The binder covers a surface of the bacterial YchJ-like middle NTF2-like domain-containing protein where strands, helices and loops meet. Aromatic and other nonpolar side chains form one part of this surface, while arginines and a histidine line another. The binder is a helical miniprotein of 89 residues.

Target sequence: MPGTNVCWCDSGKPADQCCEAIMSGRTPAPTAEALMRSRYSAFATANAAWLRDSWHPDTRPANTSVDASVRWIGLRIAATSDGGADDETGTVEFIARCKRGGRAHRMHEISRFSRVNGRWVYVDGDVD

Starting binder sequence: DEERLSDEERERIGAQLAEAIARGDIRRFKRVMRRAFREASERDLVSIGRRAIRRLRRRGFGGSAKDAFFEASLTLPMSQMYRLLPALQ

Backbone model:
């Protein structure tokens, strides 16, 4: 397993009880936050299939390959709005850190999520 | 995945992105990308990004051109940023 036994998304949980369980299909993401964490972990582990499967079909790119030149090194959830187990939509504001060519970078997005066939998927987001 | 834009259109958009990045004009970068996202195929977007990086190299960014392009792309929503990443390879 790349990284550690602790989940890539910095939840503090073991990966097999967190994003690995979700990406493998063993456990559906119970909330928009859980889905967002699993997508971050998919970037960190180059799991292109999970990126495709967790993307709303109307907004999904044709190719969900992950750029191996980018190493994702941390995630922090800043806020959520709705996105709970009984909700149909939600947002997650996050800051992710990565390195490329020895330089550190930040990504800050407020991501929107909705359900498709009962499952949480990523729709789109705003950056600032 | 077919190209939707002519070579001239891709070059023009690439030049606009390079200019915006070189000037630190993030609002213009975002505006150009919004139009490109509406009109360009994913193949066009990669070509546009590569053309922008080439222009940045010639404008004094040299080996930092890809980093400058990547940094600018992080100001876009993940759906757009993701479609540009192949230009960095």
């Amino acid at each position: 397993m790349p990284g550690t036994n602790v989940c890539w998304c910095d939840s503090g949980k073991p990966a097999d009880q967190c994003c690995e369980a979700i990406m493998s299909g063993r456990t559906p993401a119970p909330t928009a936050e859980a889905l967002m964490r699993s997508r971050y972990s998919a970037f960190a582990t180059a799991n292109a299939a999970w990126l495709r499967d967790s993307w709303h079909p109307d907004t999904r790119p044709a190719n969900t390959s992950v750029d191996a030149s980018v190493r994702w090194i941390g995630l922090r959830i800043a806020a959520t709005s709705d996105g709970g187990a009984d909700d149909e939509t939600g947002t997650v504001e996050f800051i992710a850190r990565c390195k490329r060519g020895g330089r550190a970078h930040r990504m800050h997005e407020i991501s929107r999520f909705s359900r498709v066939n009962g499952r949480w998927v990523y729709v789109d987001g705003d950056v600032d | 995945d077919e190209e939707r834009l002519s070579d001239e259109e891709r070059e023009r958009i690439g030049a606009q992105l390079a200019e915006a990045i070189a000037r630190g004009d993030i609002r213009r970068f975002k505006r150009v990308m919004r139009r490109a996202f509406r009109e360009a195929s994913e193949r066009d977007l990669v070509s546009i990004g590569r053309r922008a990086i080439r222009r940045l190299r010639r404008r004094g960014f040299g080996g930092s051109a890809k980093d400058a392009f990547f940094e600018a792309s992080l100001t876009l929503p993940m759906s757009q940023m993701y479609r540009l990443l192949p230009a960095l390879q």

All structures and changes in binding described here are computational predictions rather than experimental observations.

## P77M and L88Y

The first mutant changes P to M at position 77 and L to Y at position 88. P77, in the loop between binder helices 4 and 5, rests against target G125 and V127, while L88 only grazes target D67 and R100. The pair is predicted to be damaging. No reliable bound arrangement emerges, so contacts cannot show which change is responsible, and the starting design is kept.

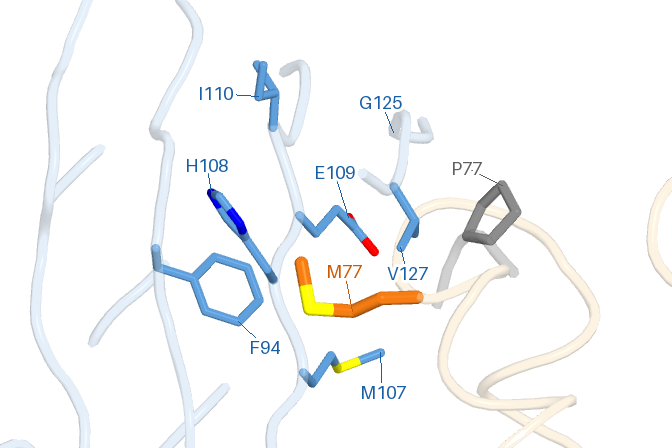
P to M at position 77, overlaid on the earlier pose near target E109, G125 and V127, with the old side chain gray, the new one orange and target residues blue. In every panel, a dashed line is a polar contact in that particular model; only those that persist from model to model count as bonds in the text.

## E42Q and M78R

Here the changes are E to Q at position 42 and M to R at position 78. E42, in helix 3, touches target P61 and hydrogen bonds to the A62 backbone; M78, in helix 5, lies against target F43, F94 and M107. This mutant is predicted to be deleterious. Its placement is uncertain. A charge among nonpolar target residues is a plausible cause, although the two changes are not separated.

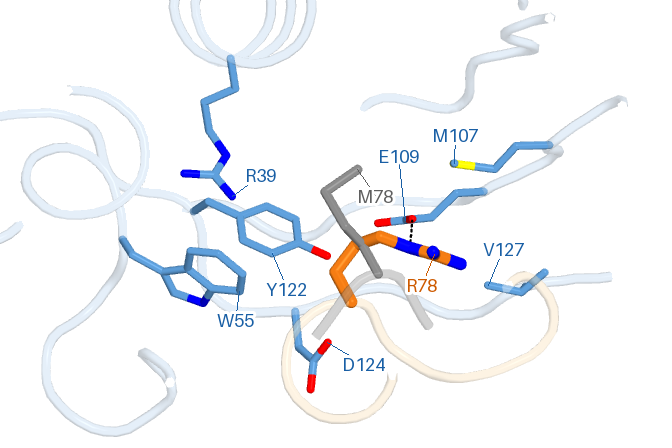
M to R at position 78, with target R39, W55, M107, E109 and Y122.

## L76M and Y82L

This mutant combines L to M at position 76 with Y to L at position 82. Loop residue L76 brushes target M107 and V127. Y82, in helix 5, sits among target F43, W55 and P61 and hydrogen bonds to the backbone of T64, S65 and V66. The combination is predicted to be tolerated. M76 stays peripheral, and L82 retains only target F43. A new contact between binder S79 and target W55 may compensate in part. The starting design remains the best so far.

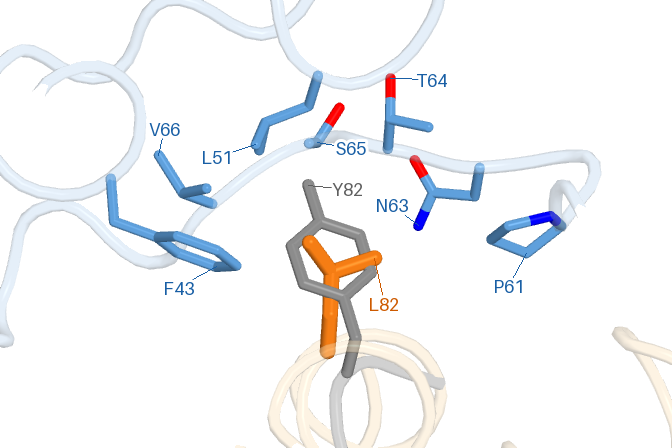
Y to L at position 82, with target F43, L51, P61 and T64.

## L85K

The change is L to K at position 85, a helix 5 residue that scarcely reaches target D67. Its effect is predicted to be neutral. The lysine hydrogen bonds to target S65 and lies against target D67, but such bonds may do little more than replace those with water. It is not retained.

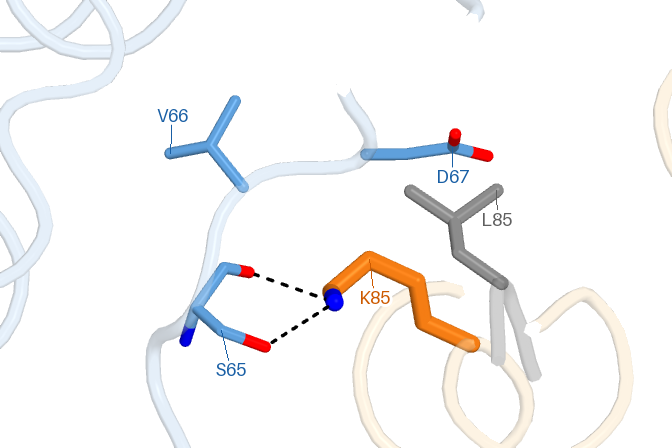
L to K at position 85, with target S65, V66 and D67.

## K30R and T75S

K to R at position 30, in helix 2, accompanies T to S at position 75, in helix 4. Both original residues lightly touch target V127, and K30 also approaches target D128. Together the changes are predicted to be beneficial, and both enter the best design so far. R30 forms a salt bridge with target D128, S75 stays marginal, and binder M78 loses contact with target M107. The broad charged end of arginine may reach the aspartate more easily, but neither change is tested alone.

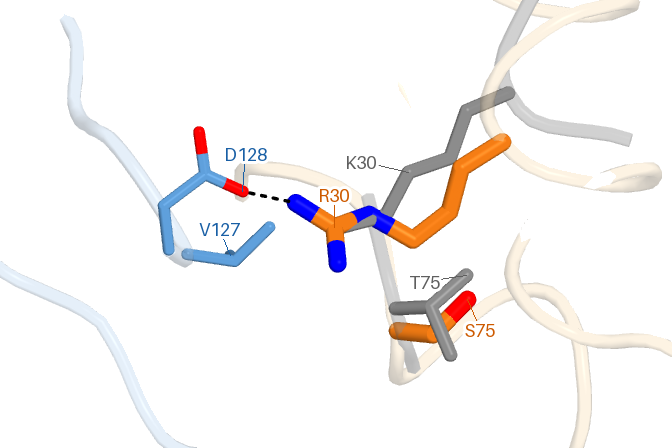
K to R at position 30 and T to S at position 75, with target V127 and D128.

## R83F

The next change is R to F at position 83, in helix 5. The arginine touches target P61 and hydrogen bonds to the backbone of T59 and R60. Phenylalanine is predicted to be tolerated. The binder shifts, with the ring against target W55, P61 and T64, while binder F70 loses target C98 and binder M78 loses target Y122. Gains and losses probably cancel, and R83 stays.

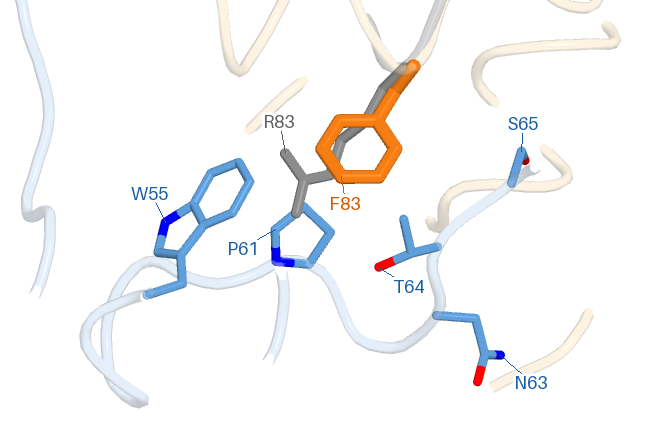
R to F at position 83, with the old binder overlaid on the new pose near target W55, P61 and T64.

## P77F

This mutant changes P to F at position 77, where the proline meets target G125 and V127. The replacement is predicted to be severely damaging. The binder can no longer be placed with confidence. The loop may depend on proline's restricted backbone, or the site may lack room for a larger side chain.

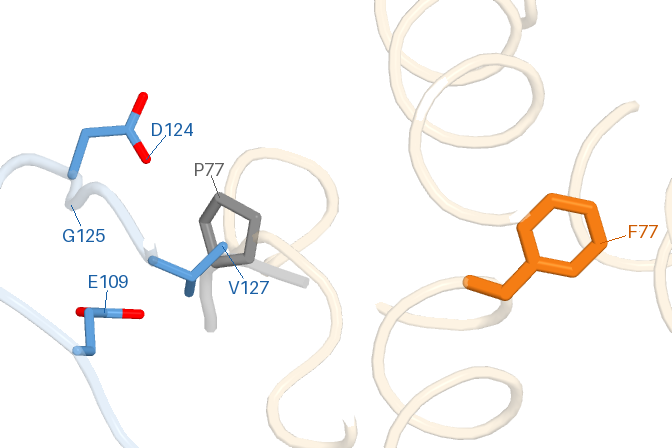
P to F at position 77, overlaid on the earlier pose near target E109, D124, G125 and V127.

## P77K

The same residue, still against target G125 and V127, undergoes P to K at position 77. This is predicted to be strongly deleterious. Lysine trades those contacts for a salt bridge with target D124, and binder E42 and R83 lose hydrogen bonds to the target backbone. The charge pair apparently cannot replace proline's compact, rigid shape, and P77 is kept.

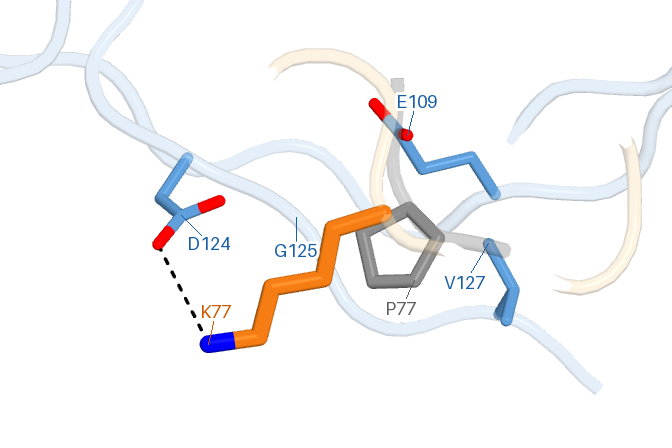
P to K at position 77, with target E109, D124, G125 and V127.

## Y82F

Y to F at position 82 removes a hydroxyl from the ring that lies among target F43, W55 and P61. In the best design so far, the tyrosine hydrogen bonds to the backbone of target T64 and S65. The change is predicted to be advantageous and is carried forward. F82 gives up those bonds but adds contact with target L51 and V66. A plain ring probably settles better into this largely nonpolar pocket.

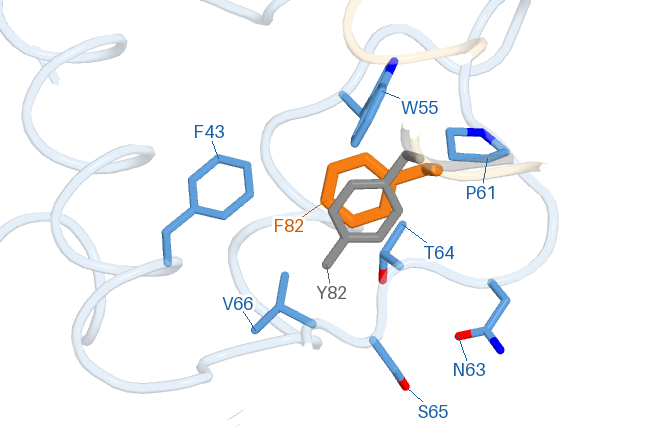
Y to F at position 82, with target F43, W55, P61, T64 and V66.

## K66E

K to E at position 66 reverses a charge in binder helix 4, where the lysine just reaches target R100. The reversal is predicted to be beneficial and joins the best design so far. The glutamate makes equally little direct contact, while binder R30 now rests on target V127 and binder M81 on target F43. Because charges act at a distance, exchanging repulsion for attraction near R100 is a likely explanation.

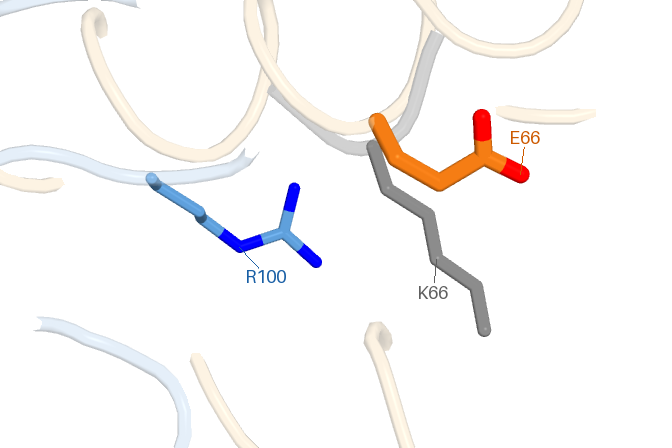
K to E at position 66, with target R100.

## R30I and P77Y

This mutant pairs R to I at position 30 with P to Y at position 77. Both original residues lie against target V127. The result is predicted to be highly damaging, and no dependable complex is obtained. Loss of the proline could suffice, given the other changes at that position, although a cost from losing R30 cannot be excluded.

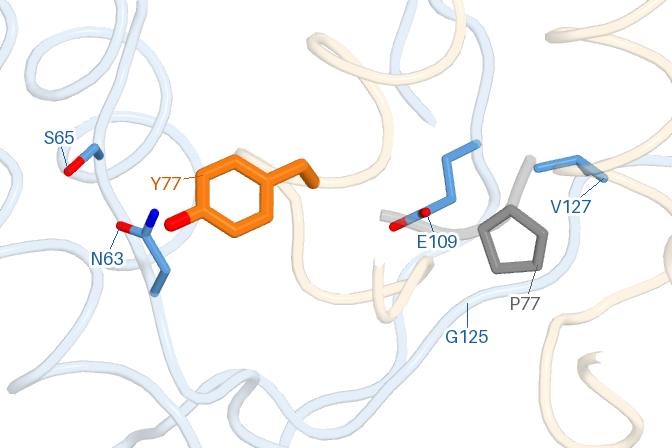
P to Y at position 77, overlaid on the earlier pose near target E109, G125 and V127.

## E71R and F82S

The changes are E to R at position 71 and F to S at position 82. E71, in helix 4, forms a salt bridge with target R103 and touches H105; F82 fills the pocket around target F43 and W55. The pair is predicted to be neutral and is not adopted. R71 only skims target H105, and S82 keeps only target F43. The binder moves, bringing its M78 against target W72 and M107. This may compensate, but the contacts do not fully explain why so much can be lost without cost.

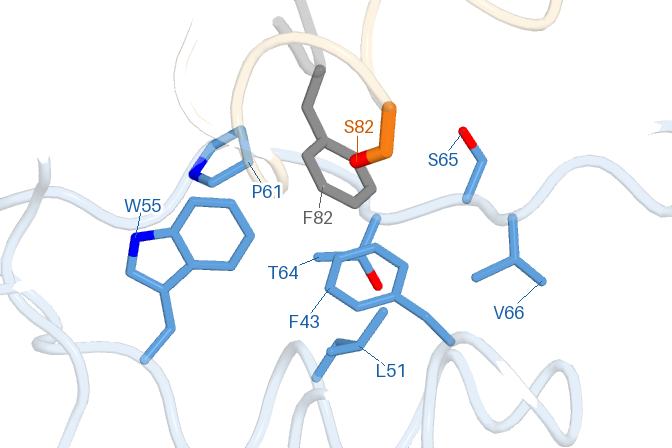
F to S at position 82, with target F43, L51, W55, P61 and V66.

## F70L and L74V

Two helix 4 side chains shrink, through F to L at position 70 and L to V at position 74. Binder F70 covers target V70, C98, R100 and H105, and L74 also leans on H105. These changes are predicted to be strongly deleterious. L70 no longer reaches target C98, and V74 meets target M107 instead of H105. This patch seems to need size and shape as well as nonpolar character, though the share of each change is unknown.

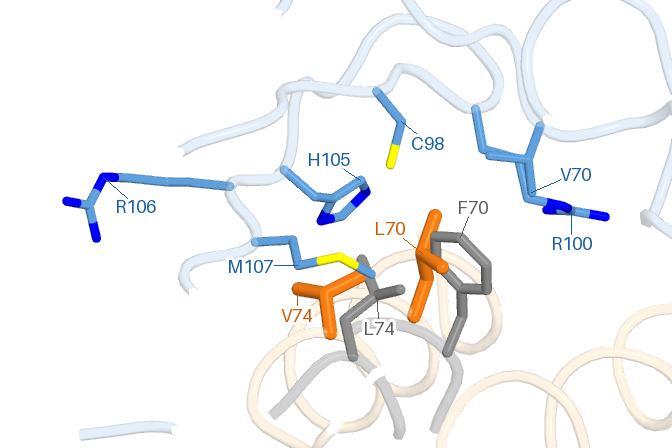
F to L at position 70 and L to V at position 74, with target V70, C98, R100, H105 and M107.

## F82Q

F to Q at position 82 replaces the ring that contacts target F43, L51, W55, P61, T64 and V66. Glutamine is predicted to be very damaging. It hydrogen bonds to the backbone of target S65 but loses F43, L51 and V66, and binder M78 parts from target W55 and F94. Since the leucine and serine mutants are tolerated, loss of the ring is an incomplete explanation. Burying a polar amide may carry a cost of its own.

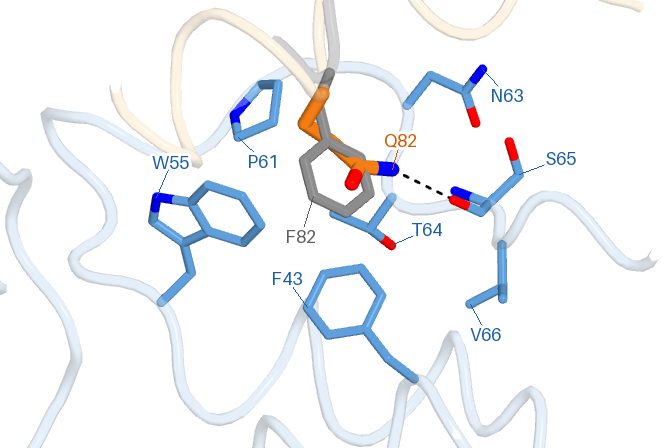
F to Q at position 82, with target F43, W55, P61, T64 and S65.

## E71K

E to K at position 71 reverses the charge of the residue that pairs with target R103 and rests on H105. The mutant is predicted to be tolerated. Lysine loses the salt bridge and hardly touches target H105, which suggests that these interactions contribute little overall. E71 stays in the best design so far.

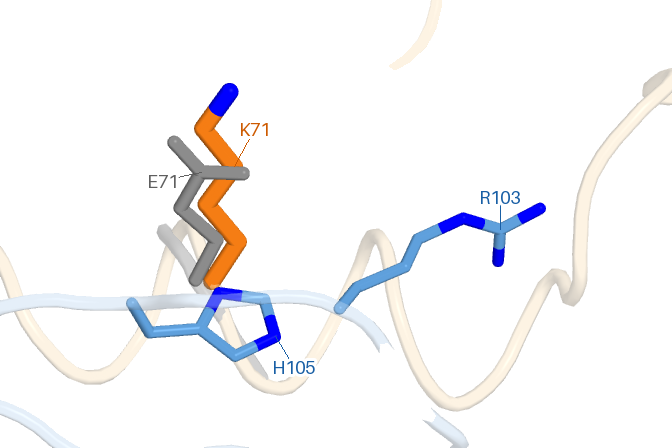
E to K at position 71, with target R103 and H105.

## E71R and L74K

E to R at position 71 now comes with L to K at position 74. Both original residues touch target H105, and E71 also pairs with target R103. The combination is predicted to be deleterious. R71 sits near the like charge of target R103, while K74 hydrogen bonds to target H105 and touches M107. The binder shifts, and its F70 loses target C98. Other mutants tolerate a positive charge at position 71, so suspicion falls on K74 or on the combined charge.

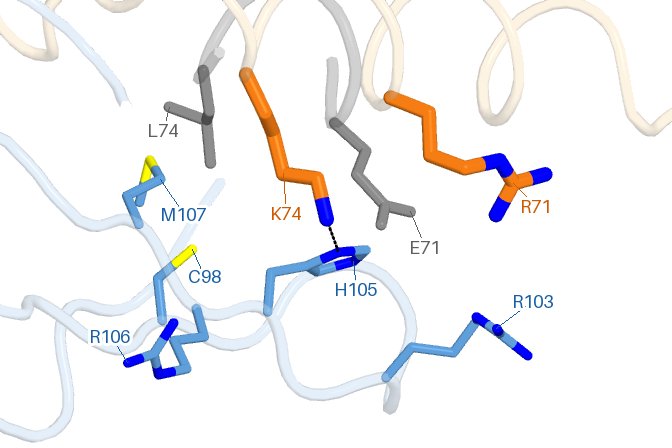
L to K at position 74 and E to R at position 71, with target C98, R103, H105 and M107.

## G14A

G to A at position 14 alters a helix 1 residue with no persistent target contact. The change is predicted to be neutral and is not kept. Alanine generally suits helices better than glycine, but it too stays clear of the target, which probably explains the outcome.

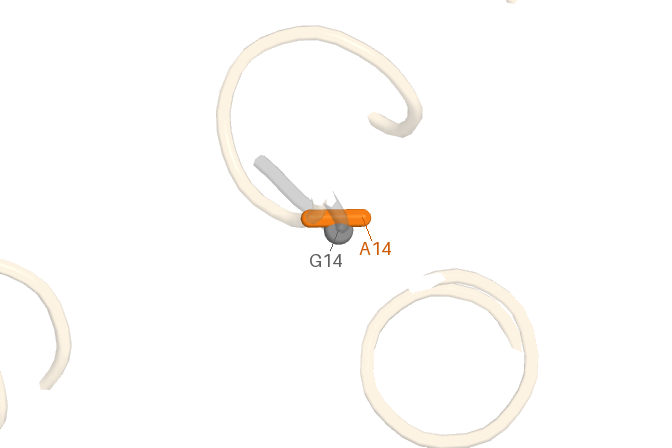
G to A at position 14, with no target residue near enough to be drawn.

## The resulting design

The best design overall carries K to R at position 30, K to E at position 66, T to S at position 75 and Y to F at position 82. It is predicted to be far better than the starting design, and its interface is modelled with confidence.

Final binder sequence: DEERLSDEERERIGAQLAEAIARGDIRRFRRVMRRAFREASERDLVSIGRRAIRRLRRRGFGGSAEDAFFEASLSLPMSQMFRLLPALQ

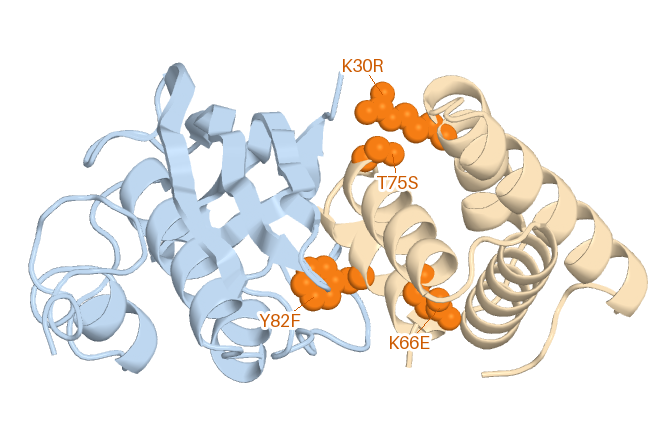
The whole final complex, with the target pale blue, the binder pale orange and side chains that differ from the start as orange spheres.

The predictions favor an interface carried by binder helices 4 and 5 and the loop between them. In helix 5, nonpolar M78, M81 and F82 cover the region around target F43, W55 and F94. Phenylalanine is preferred to tyrosine at position 82 and glutamine is strongly disfavored, although leucine and serine are tolerated alongside other changes. The loop is best served by proline at position 77, against target V127, since every mutant that replaces it fares worse.

In helix 4, the predictions favor bulky nonpolar F70 and L74 against target H105, and an acidic residue at position 66 near target R100, which also pairs with binder D67. Binder positions 71, 83 and 85 accept the single changes tried. Paired changes argue, less directly, against shrinking positions 70 and 74 together or placing a positive charge at 74 or 78. The predictions also disfavor giving up close nonpolar contact at positions 77 and 82 for a new salt bridge or hydrogen bond.